Researcher: A methionine at the very start of the target chain sits in this site, alongside several aspartates. The target is a response regulator receiver protein from Nitratidesulfovibrio, possibly just one domain of it.

Target sequence: MRALIVEDDALSARVLHLTLNTHFDTVCTDDAERSFSAYMQALDGDAPFDVVLLDLMLPGESGLTVLERIRTVETERGLTRVPVLVTTAVTDINIALRAFEQGHIAAYLVKPLDFDRLLAELRTLGLIQAA

Starting antibody Fv: VH: EVQLQESGPSLVKPSQTLSLTCSVTGDSVSSAKWSWIRKFPGNKLEYMGYILPEGNTNYHPSLKSRISITRDTSKNQYYLQLNSVTTEDTATYYCARTLSGYWGQGTSVTVSS VL: DIVLTQSPATLSVTPGDSVSLSCRASQSILNKLHWYQQKSHESPRLLIKYASTLHSGIPSRFSGSGSGTDFTLSINSVETEDFGMYFCQQTFGRIYTFGGGTKLEIK

Modelled complex:
């Protein structure tokens, strides 16, 4: 399975990669346009991502814009929603509610990340094997 | 239209290296996931491995020490190299774009002294 | 490794019969199970992706169902061109695996 990690901080991206690399082939992107381009390339190549880890704080654009573009493509093509887990320093409750209600995210994980909780969310989604 | 064609030797001696080429038209070898699959006598299929758009590879554990999948974007080709072959490597070898319905015709390889 | 167990190994039928082929995974693989047909001297042909999605150009007499560990390929009213080998294959792990196959043959 493949995971897209959308994270502009290189250290955070590396830690997420190391955490997920035992279960997923990971792709890391650091801005909104590269992230959407990676999503589309994977989809059009018949090798879609099985999960997206999304930071909302990106250079020039909010990560919510990436999420909205992905959800729009899924609707237009009649696709099942890819699970999206938000991994961000943003604590604004209104942003979190928007991500759940409009973005249909699976989880909202505030930094510094609890990796036990991240893995537990992936297990709940069935993306990694239960212990 | 995506097309794939395998090429390489039909006969290889035990202990030698099997080298196969997949030539791709209608798509880029760097924009999709590309696989090698083989069919043994007795109609058993083995997924040997694949190369990702990012260039990283995943291999069947039984082959991990002997297999290499590489690509050349300028020629739009990707390759299978299988070292130290035995008669158990006798099979029809296929290249394929993963999970897409695009397969090569297959090439029969016999490993015999 | 994720082991896929196909049953039966051989299925003998008359054209016009309806049949079901089973694939069981050694662990949950969600819907990451795909079905292929292979006739003698041909490359494998993709029939079904993600348990139930019919691949473009495949006749509607083919259908797939299941999730988790138990999967079924159904053929409604078998035609003479349908005889051959059927394989399930998974993409849940990094290591992709095939089932052992089911031979569909004329009775």
């Amino acid at each position: 399975m493949r995971a897209l990690i959308v994270e502009d901080d290189a250290l955070s991206a590396r830690v997420l990669h190391l955490t997920l690399n035992t279960h997923f082939d990971t792709v890391c992107t650091d801005d909104a346009e590269r992230s959407f381009s990676a999503y589309m390339q994977a989809l059009d190549g018949d090798a879609p991502f099985d999960v997206v880890l999304l930071d909302l704080m990106l250079p020039g654009e909010s990560g919510l814009t990436v999420l909205e573009r992905i959800r729009t493509v899924e609707t237009e093509r009649g696709l099942t929603r890819v699970p999206v887990l938000v991994t961000t320093a943003v604590t604004d409750i209104n942003i979190a509610l928007r991500a759940f209600e409009q973005g249909h995210i699976a989880a909202y994980l505030v930094k510094p990340l609890d990796f036990d909780r991240l893995l537990a969310e992936l297990r709940t989604l069935g993306l990694i094997q239960a212990a | 239209e995506v097309q794939l064609q395998e090429s390489g030797p039909s006969l290889v001696k035990p202990s030698q290296t099997l080298s196969l080429t997949c030539s791709v038209t209608g798509d880029s070898v760097s924009s999709a996931k590309w696989s090698w699959i083989r069919k043994f006598p007795g109609n058993k299929l083995e997924y040997m491995g694949y190369i990702l758009p990012e260039g990283n590879t995943n291999y069947h554990p039984s082959l991990k020490s002997r297999i290499s999948i590489t690509r050349d974007t300028s020629k739009n080709q990707y390759y299978l190299q299988l070292n130290s072959v035995t008669t158990e490597d006798t099979a029809t070898y296929y290249c394929a774009r993963t999970l897409s319905g695009y397969w090569g015709q297959g090439t029969s390889v016999t490993v015999s002294s | 490794d994720i082991v896929l167990t196909q049953s039966p190994a051989t299925l003998s039928v008359t054209p016009g019969d309806s049949v079901s082929l089973s694939c069981r995974a050694s662990q949950s693989i969600l819907n990451k199970l795909h079905w292929y047909q292979q006739k003698s001297h041909e490359s494998p042909r993709l029939l079904i992706k993600y348990a139930s999605t019919l691949h473009s150009g495949i006749p509607s007499r083919f259908s797939g169902s299941g999730s988790g560990t138990d999967f079924t390929l159904s053929i409604n009213s078998v035609e003479t061109e349908d005889f051959g080998m059927y394989f399930c294959q998974q993409t849940f792990g990094r290591i992709y695996t095939f089932g052992g196959g089911t031979k569909l043959e004329i009775k």

HC and LC are the antibody's heavy and light chains, and every chain is numbered sequentially.

Modeller: All the structures and binding effects here are computed; nothing is measured.

Researcher: What does LC leucine 30 to proline do, in CDR-L1?

Modeller: It gives a large predicted loss. Leucine rests against target Gly126, which proline hardly reaches. Proline also restricts the backbone and may distort the loop.

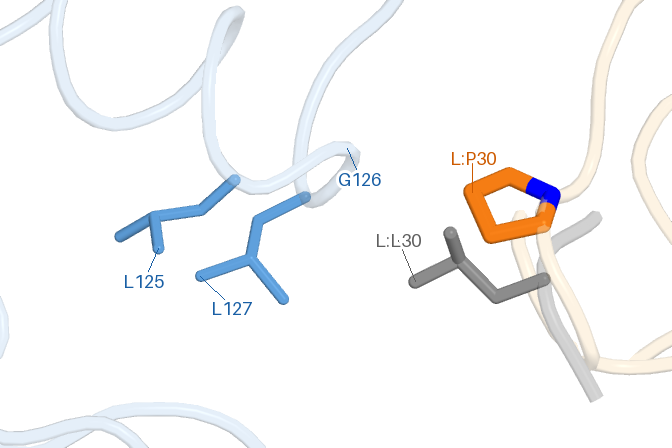
LC leucine 30 to proline near target Leu125, Gly126 and Leu127, with the old side chain gray, the new one orange and target residues blue. Throughout, dashed lines are the polar contacts of just the one model drawn; the text counts only contacts that most of the models share.

Researcher: And LC leucine 30 to phenylalanine?

Modeller: That mutant is predicted to bind worse. The ring still covers target Gly126, but HC Arg97 and LC Lys49 lose their salt bridges to target Asp46, despite new HC contacts nearby. The extra bulk may shift the antibody.

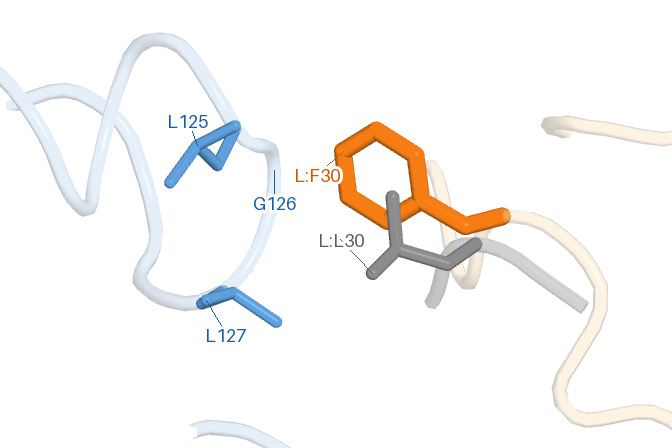
LC leucine 30 to phenylalanine beside target Leu125, Gly126 and Leu127.

Researcher: What about LC leucine 30 to lysine?

Modeller: Predicted binding is sharply reduced. Lysine keeps the target Gly126 contact and adds a hydrogen bond to the target Leu125 backbone. However, LC Lys49 loses target Asp46, and LC Arg94 loses a bond to target Asn21. The starting sequence remains the working design.

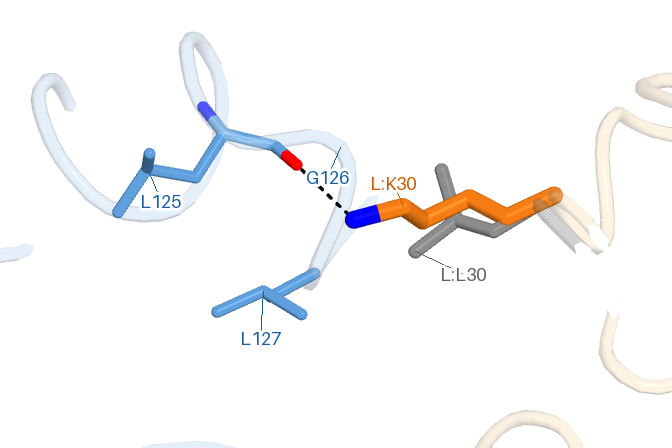
LC leucine 30 to lysine, with target Leu125, Gly126 and Leu127.

Researcher: Take HC serine 100 to glutamate with LC glycine 93 to leucine, one in each CDR3.

Modeller: The mutant is far less likely to bind, by the model, and has no reliable placement. Serine sits against target Asp46, where glutamate could be repelled. Glycine grazes target Met1, where leucine might not fit. Either edit could be responsible.

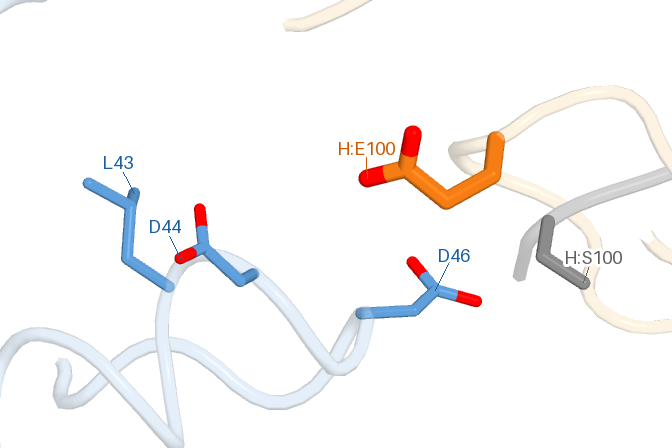
HC serine 100 to glutamate near target Leu43, Asp44 and Asp46.

Researcher: How does HC proline 53 to aspartate fare, in CDR-H2?

Modeller: It is predicted to be strongly deleterious, leaving the complex uncertain. Proline only brushes target Arg2. Aspartate might seem a natural partner for that charge, but proline's rigidity may be what shapes this loop.

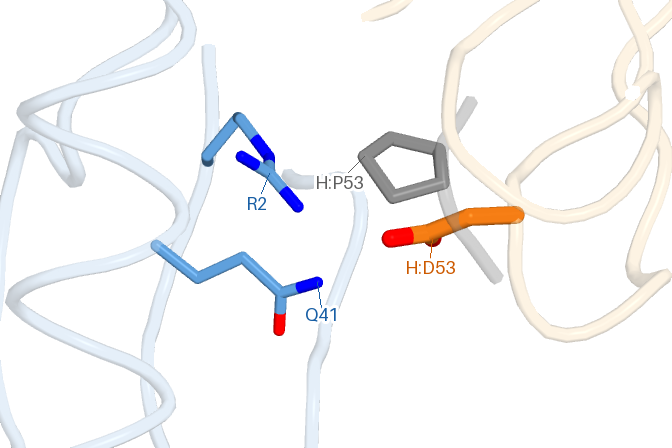
HC proline 53 to aspartate beside target Arg2 and Gln41.

Researcher: And HC lysine 33 to leucine, in CDR-H1?

Modeller: This mutant is predicted to bind better and becomes the working design. Lysine lies against target Ala47; leucine contacts both that residue and target Arg2, while the HC Ser30 backbone gains a hydrogen bond to target Gln41. A nonpolar side chain probably suits the alanine and avoids placing positive charge near the arginine.

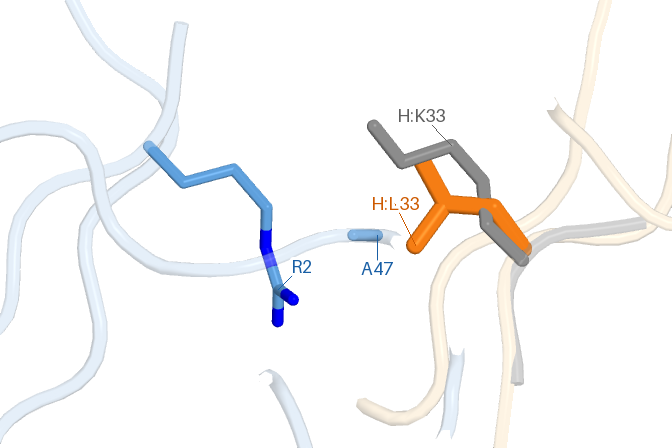
HC lysine 33 to leucine, with target Arg2 and Ala47.

Researcher: What happens with HC arginine 97 to tyrosine, in CDR-H3?

Modeller: Predicted binding falls steeply. Arginine forms a salt bridge with target Asp46 and a hydrogen bond to the target Asp44 backbone. Tyrosine lies against target Gly45 and Asp46 but makes neither bond. This acidic loop seems to prefer a long, positive hydrogen-bond donor.

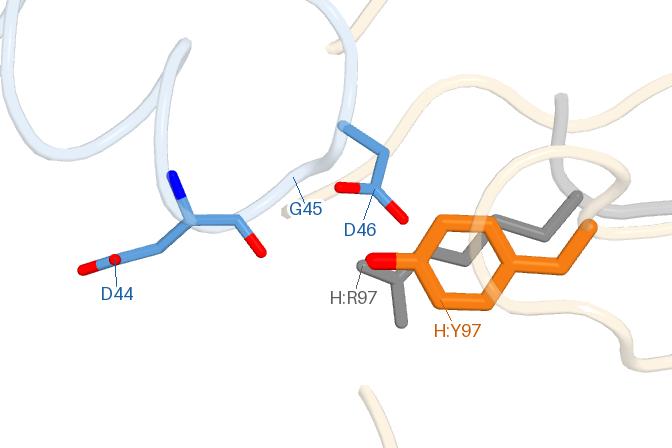
HC arginine 97 to tyrosine at target Asp44, Gly45 and Asp46.

Researcher: And LC arginine 94 to asparagine, in CDR-L3?

Modeller: A large predicted loss, with no dependable binding geometry. Arginine pairs with target Asp25 and donates a hydrogen bond to the target Asn21 backbone. Asparagine is neutral and probably too short to span those partners.

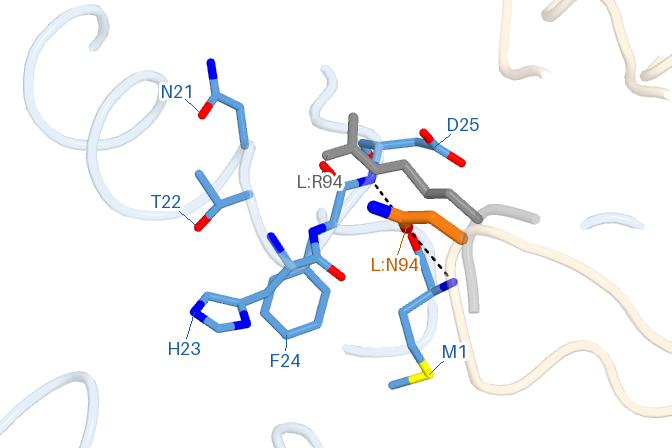
LC arginine 94 to asparagine near target Met1 and Asn21 through Asp25.

Researcher: Consider HC leucine 33 to glutamine together with LC phenylalanine 92 to tyrosine, in CDR-L3.

Modeller: The pair is predicted to bind worse. Glutamine keeps target Ala47 but loses target Arg2. Tyrosine retains phenylalanine's contacts with target Met1 and Leu127, adding hydrogen bonds to target Gln129 and the backbone of target Gly126 through Ile128. This mutant alone cannot separate the two effects.

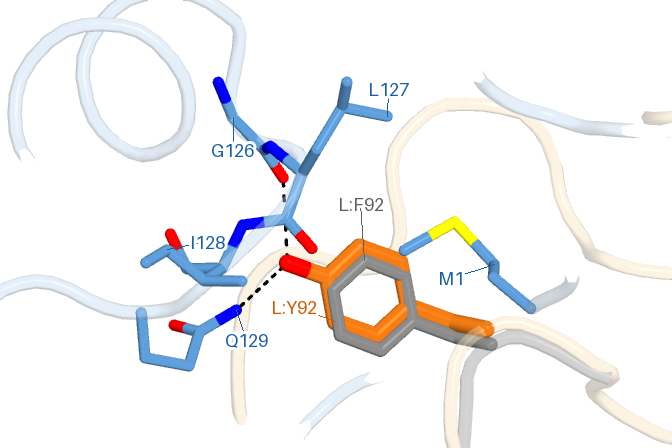
LC phenylalanine 92 to tyrosine, with target Met1 and Gly126 through Gln129.

Researcher: What of HC asparagine 58 to tyrosine, in CDR-H2?

Modeller: Predicted binding is reduced. Both residues hydrogen-bond to target Asp25, and tyrosine also presses against it. Yet HC Ser30, HC Leu33 and LC Gln27 lose their contacts with target Gln41, Arg2 and Gln129 respectively, so accommodating the ring may cost the fit elsewhere.

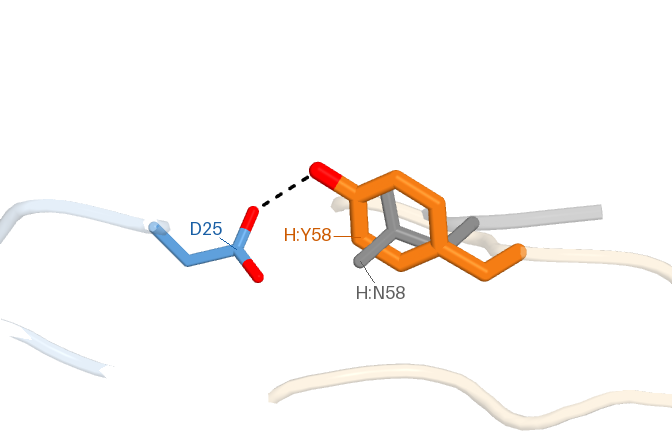
HC asparagine 58 to tyrosine beside target Asp25.

Researcher: And LC phenylalanine 92 to tyrosine by itself?

Modeller: That is a predicted gain, and it joins HC Leu33 in the working design. The ring stays against target Met1 and Leu127 and now touches target Gly126, while the added hydroxyl allows hydrogen bonds to the backbone of target Gly126 and Leu127. This points to HC Gln33 as the liability in the earlier pair.

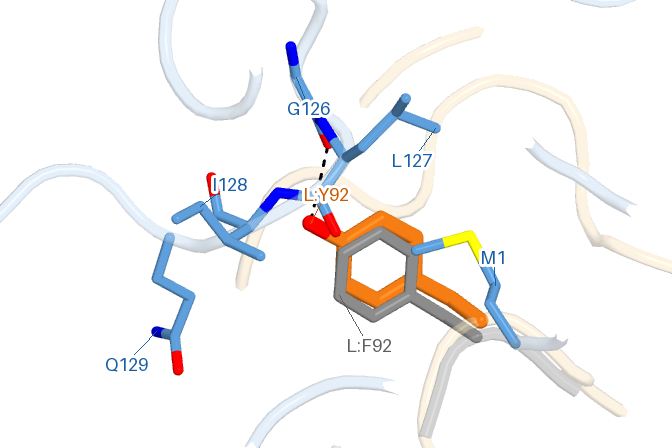
LC phenylalanine 92 to tyrosine near target Met1, Gly126, Leu127, Ile128 and Gln129.

Researcher: How about LC tyrosine 50 to phenylalanine, in CDR-L2?

Modeller: The mutant is much less likely to bind, by the model, which finds no convincing arrangement for it. Tyrosine only skims target Pro48, so the contacts do not explain why removing its hydroxyl costs so much.

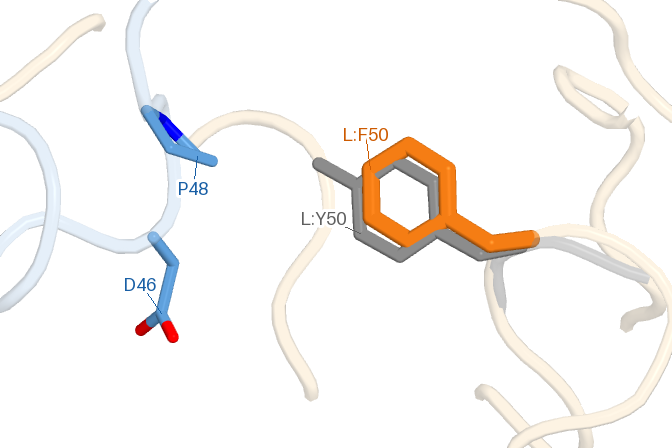
LC tyrosine 50 to phenylalanine, overlaid on the working design's pose near target Asp46 and Pro48.

Researcher: And LC leucine 30 to arginine?

Modeller: It is predicted to bind far worse. Arginine touches target Gly126 and Leu127 and bonds to the target Leu125 backbone, while HC Ser100 loses contact with target Asp46. Given the proline, phenylalanine and lysine results, this spot seems to favor leucine's particular size and nonpolar shape.

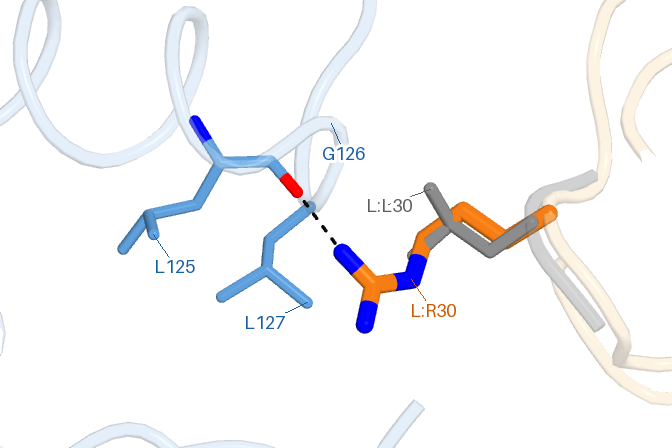
LC leucine 30 to arginine beside target Leu125, Gly126 and Leu127.

Researcher: What about HC leucine 52 to alanine, in CDR-H2, with HC threonine 98 to glycine, in CDR-H3?

Modeller: Together they are predicted to be beneficial, and both enter the working design. Alanine largely gives up leucine's contact with target Asp25, while glycine, like threonine, scarcely meets target Asp46. Elsewhere, HC Tyr50 gains a hydrogen bond to target Asp25, HC Leu33 forms a backbone bond with target Gly45, and HC Pro53 meets target Gln41.

The HC Arg97 salt bridge, the HC Asn58 bond to target Asp25 and the HC Leu33 contact with target Arg2 disappear. Smaller side chains may let the loops settle differently, though neither edit can be credited alone.

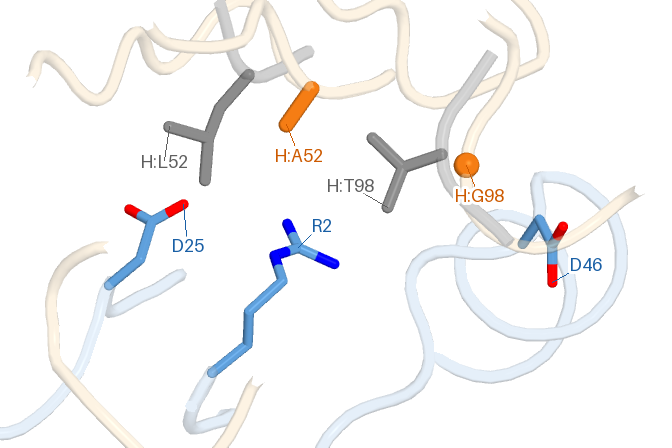
HC leucine 52 to alanine and HC threonine 98 to glycine, with target Arg2, Asp25 and Asp46.

Researcher: And HC tyrosine 50 to glutamate, in CDR-H2?

Modeller: Predicted binding is greatly reduced. Tyrosine rests on target Asp25 and hydrogen-bonds to it, whereas glutamate puts a negative charge beside it, probably causing repulsion. HC Leu99 and Ser100 also lose their backbone bonds to target Asp46, even as HC Arg97 regains its salt bridge.

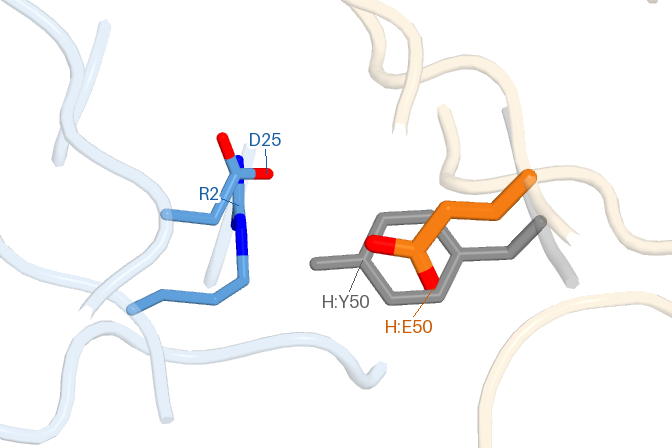
HC tyrosine 50 to glutamate near target Arg2 and Asp25.

Researcher: What does LC threonine 91 to leucine do, in CDR-L3?

Modeller: It is predicted to be about neutral. Either residue makes only glancing contact with target Met1. HC Leu99 picks up target Ala47 as HC Pro53 loses it, and HC bonds to target Asp46 increase without evident benefit. Threonine stays.

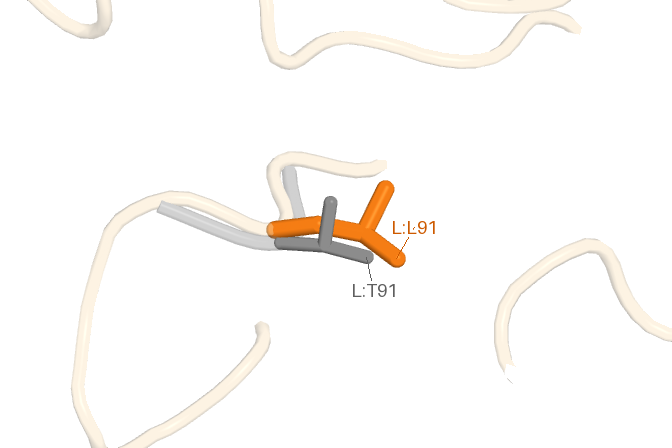
LC threonine 91 to leucine, with no target residue close enough to be drawn.

Researcher: Which design is best overall?

Modeller: The working design with HC Leu33, HC Ala52, HC Gly98 and LC Tyr92. It is predicted to bind far better than the start, with a confidently modelled interface.

Final sequence: VH: EVQLQESGPSLVKPSQTLSLTCSVTGDSVSSALWSWIRKFPGNKLEYMGYIAPEGNTNYHPSLKSRISITRDTSKNQYYLQLNSVTTEDTATYYCARGLSGYWGQGTSVTVSS VL: DIVLTQSPATLSVTPGDSVSLSCRASQSILNKLHWYQQKSHESPRLLIKYASTLHSGIPSRFSGSGSGTDFTLSINSVETEDFGMYFCQQTYGRIYTFGGGTKLEIK

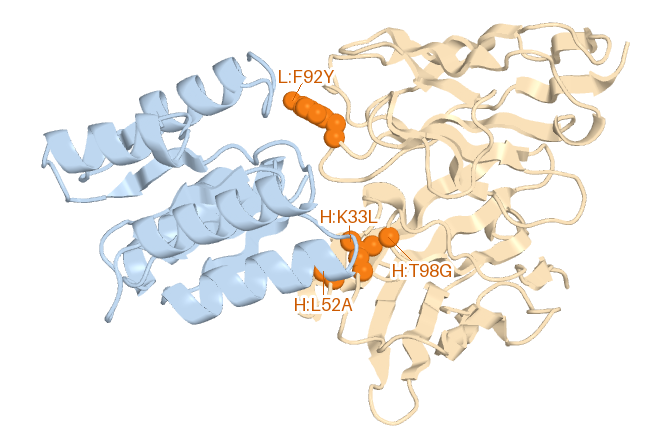
The final complex, with the target pale blue, the binder pale orange and side chains that differ from the start as orange spheres.

Researcher: What does this target want from a binder?

Modeller: The predictions favor tyrosine at LC 92, covering target Met1 and bonding to the backbone around target Leu127, with LC Leu30 against target Gly126. Around target Asp25, they favor hydrogen-bond donors, notably HC Tyr50 and LC Arg94, the latter reaching the backbone of target Asn21 and Phe24.

The target loop from Asp44 to Ala47 suits nonpolar HC Leu33, long, positive HC Arg97 and backbone bonds from CDR-H3, with small residues at HC 52 and 98 favored as a pair. HC Glu54 and LC Lys32 supply salt bridges to target Arg2 and Asp50, though no edit tests them.

The predictions argue for keeping HC Pro53 and LC Tyr50, and against acids facing target aspartates, lysine or glutamine at HC 33, tyrosine at HC 58, and long charged, aromatic or proline replacements at LC 30.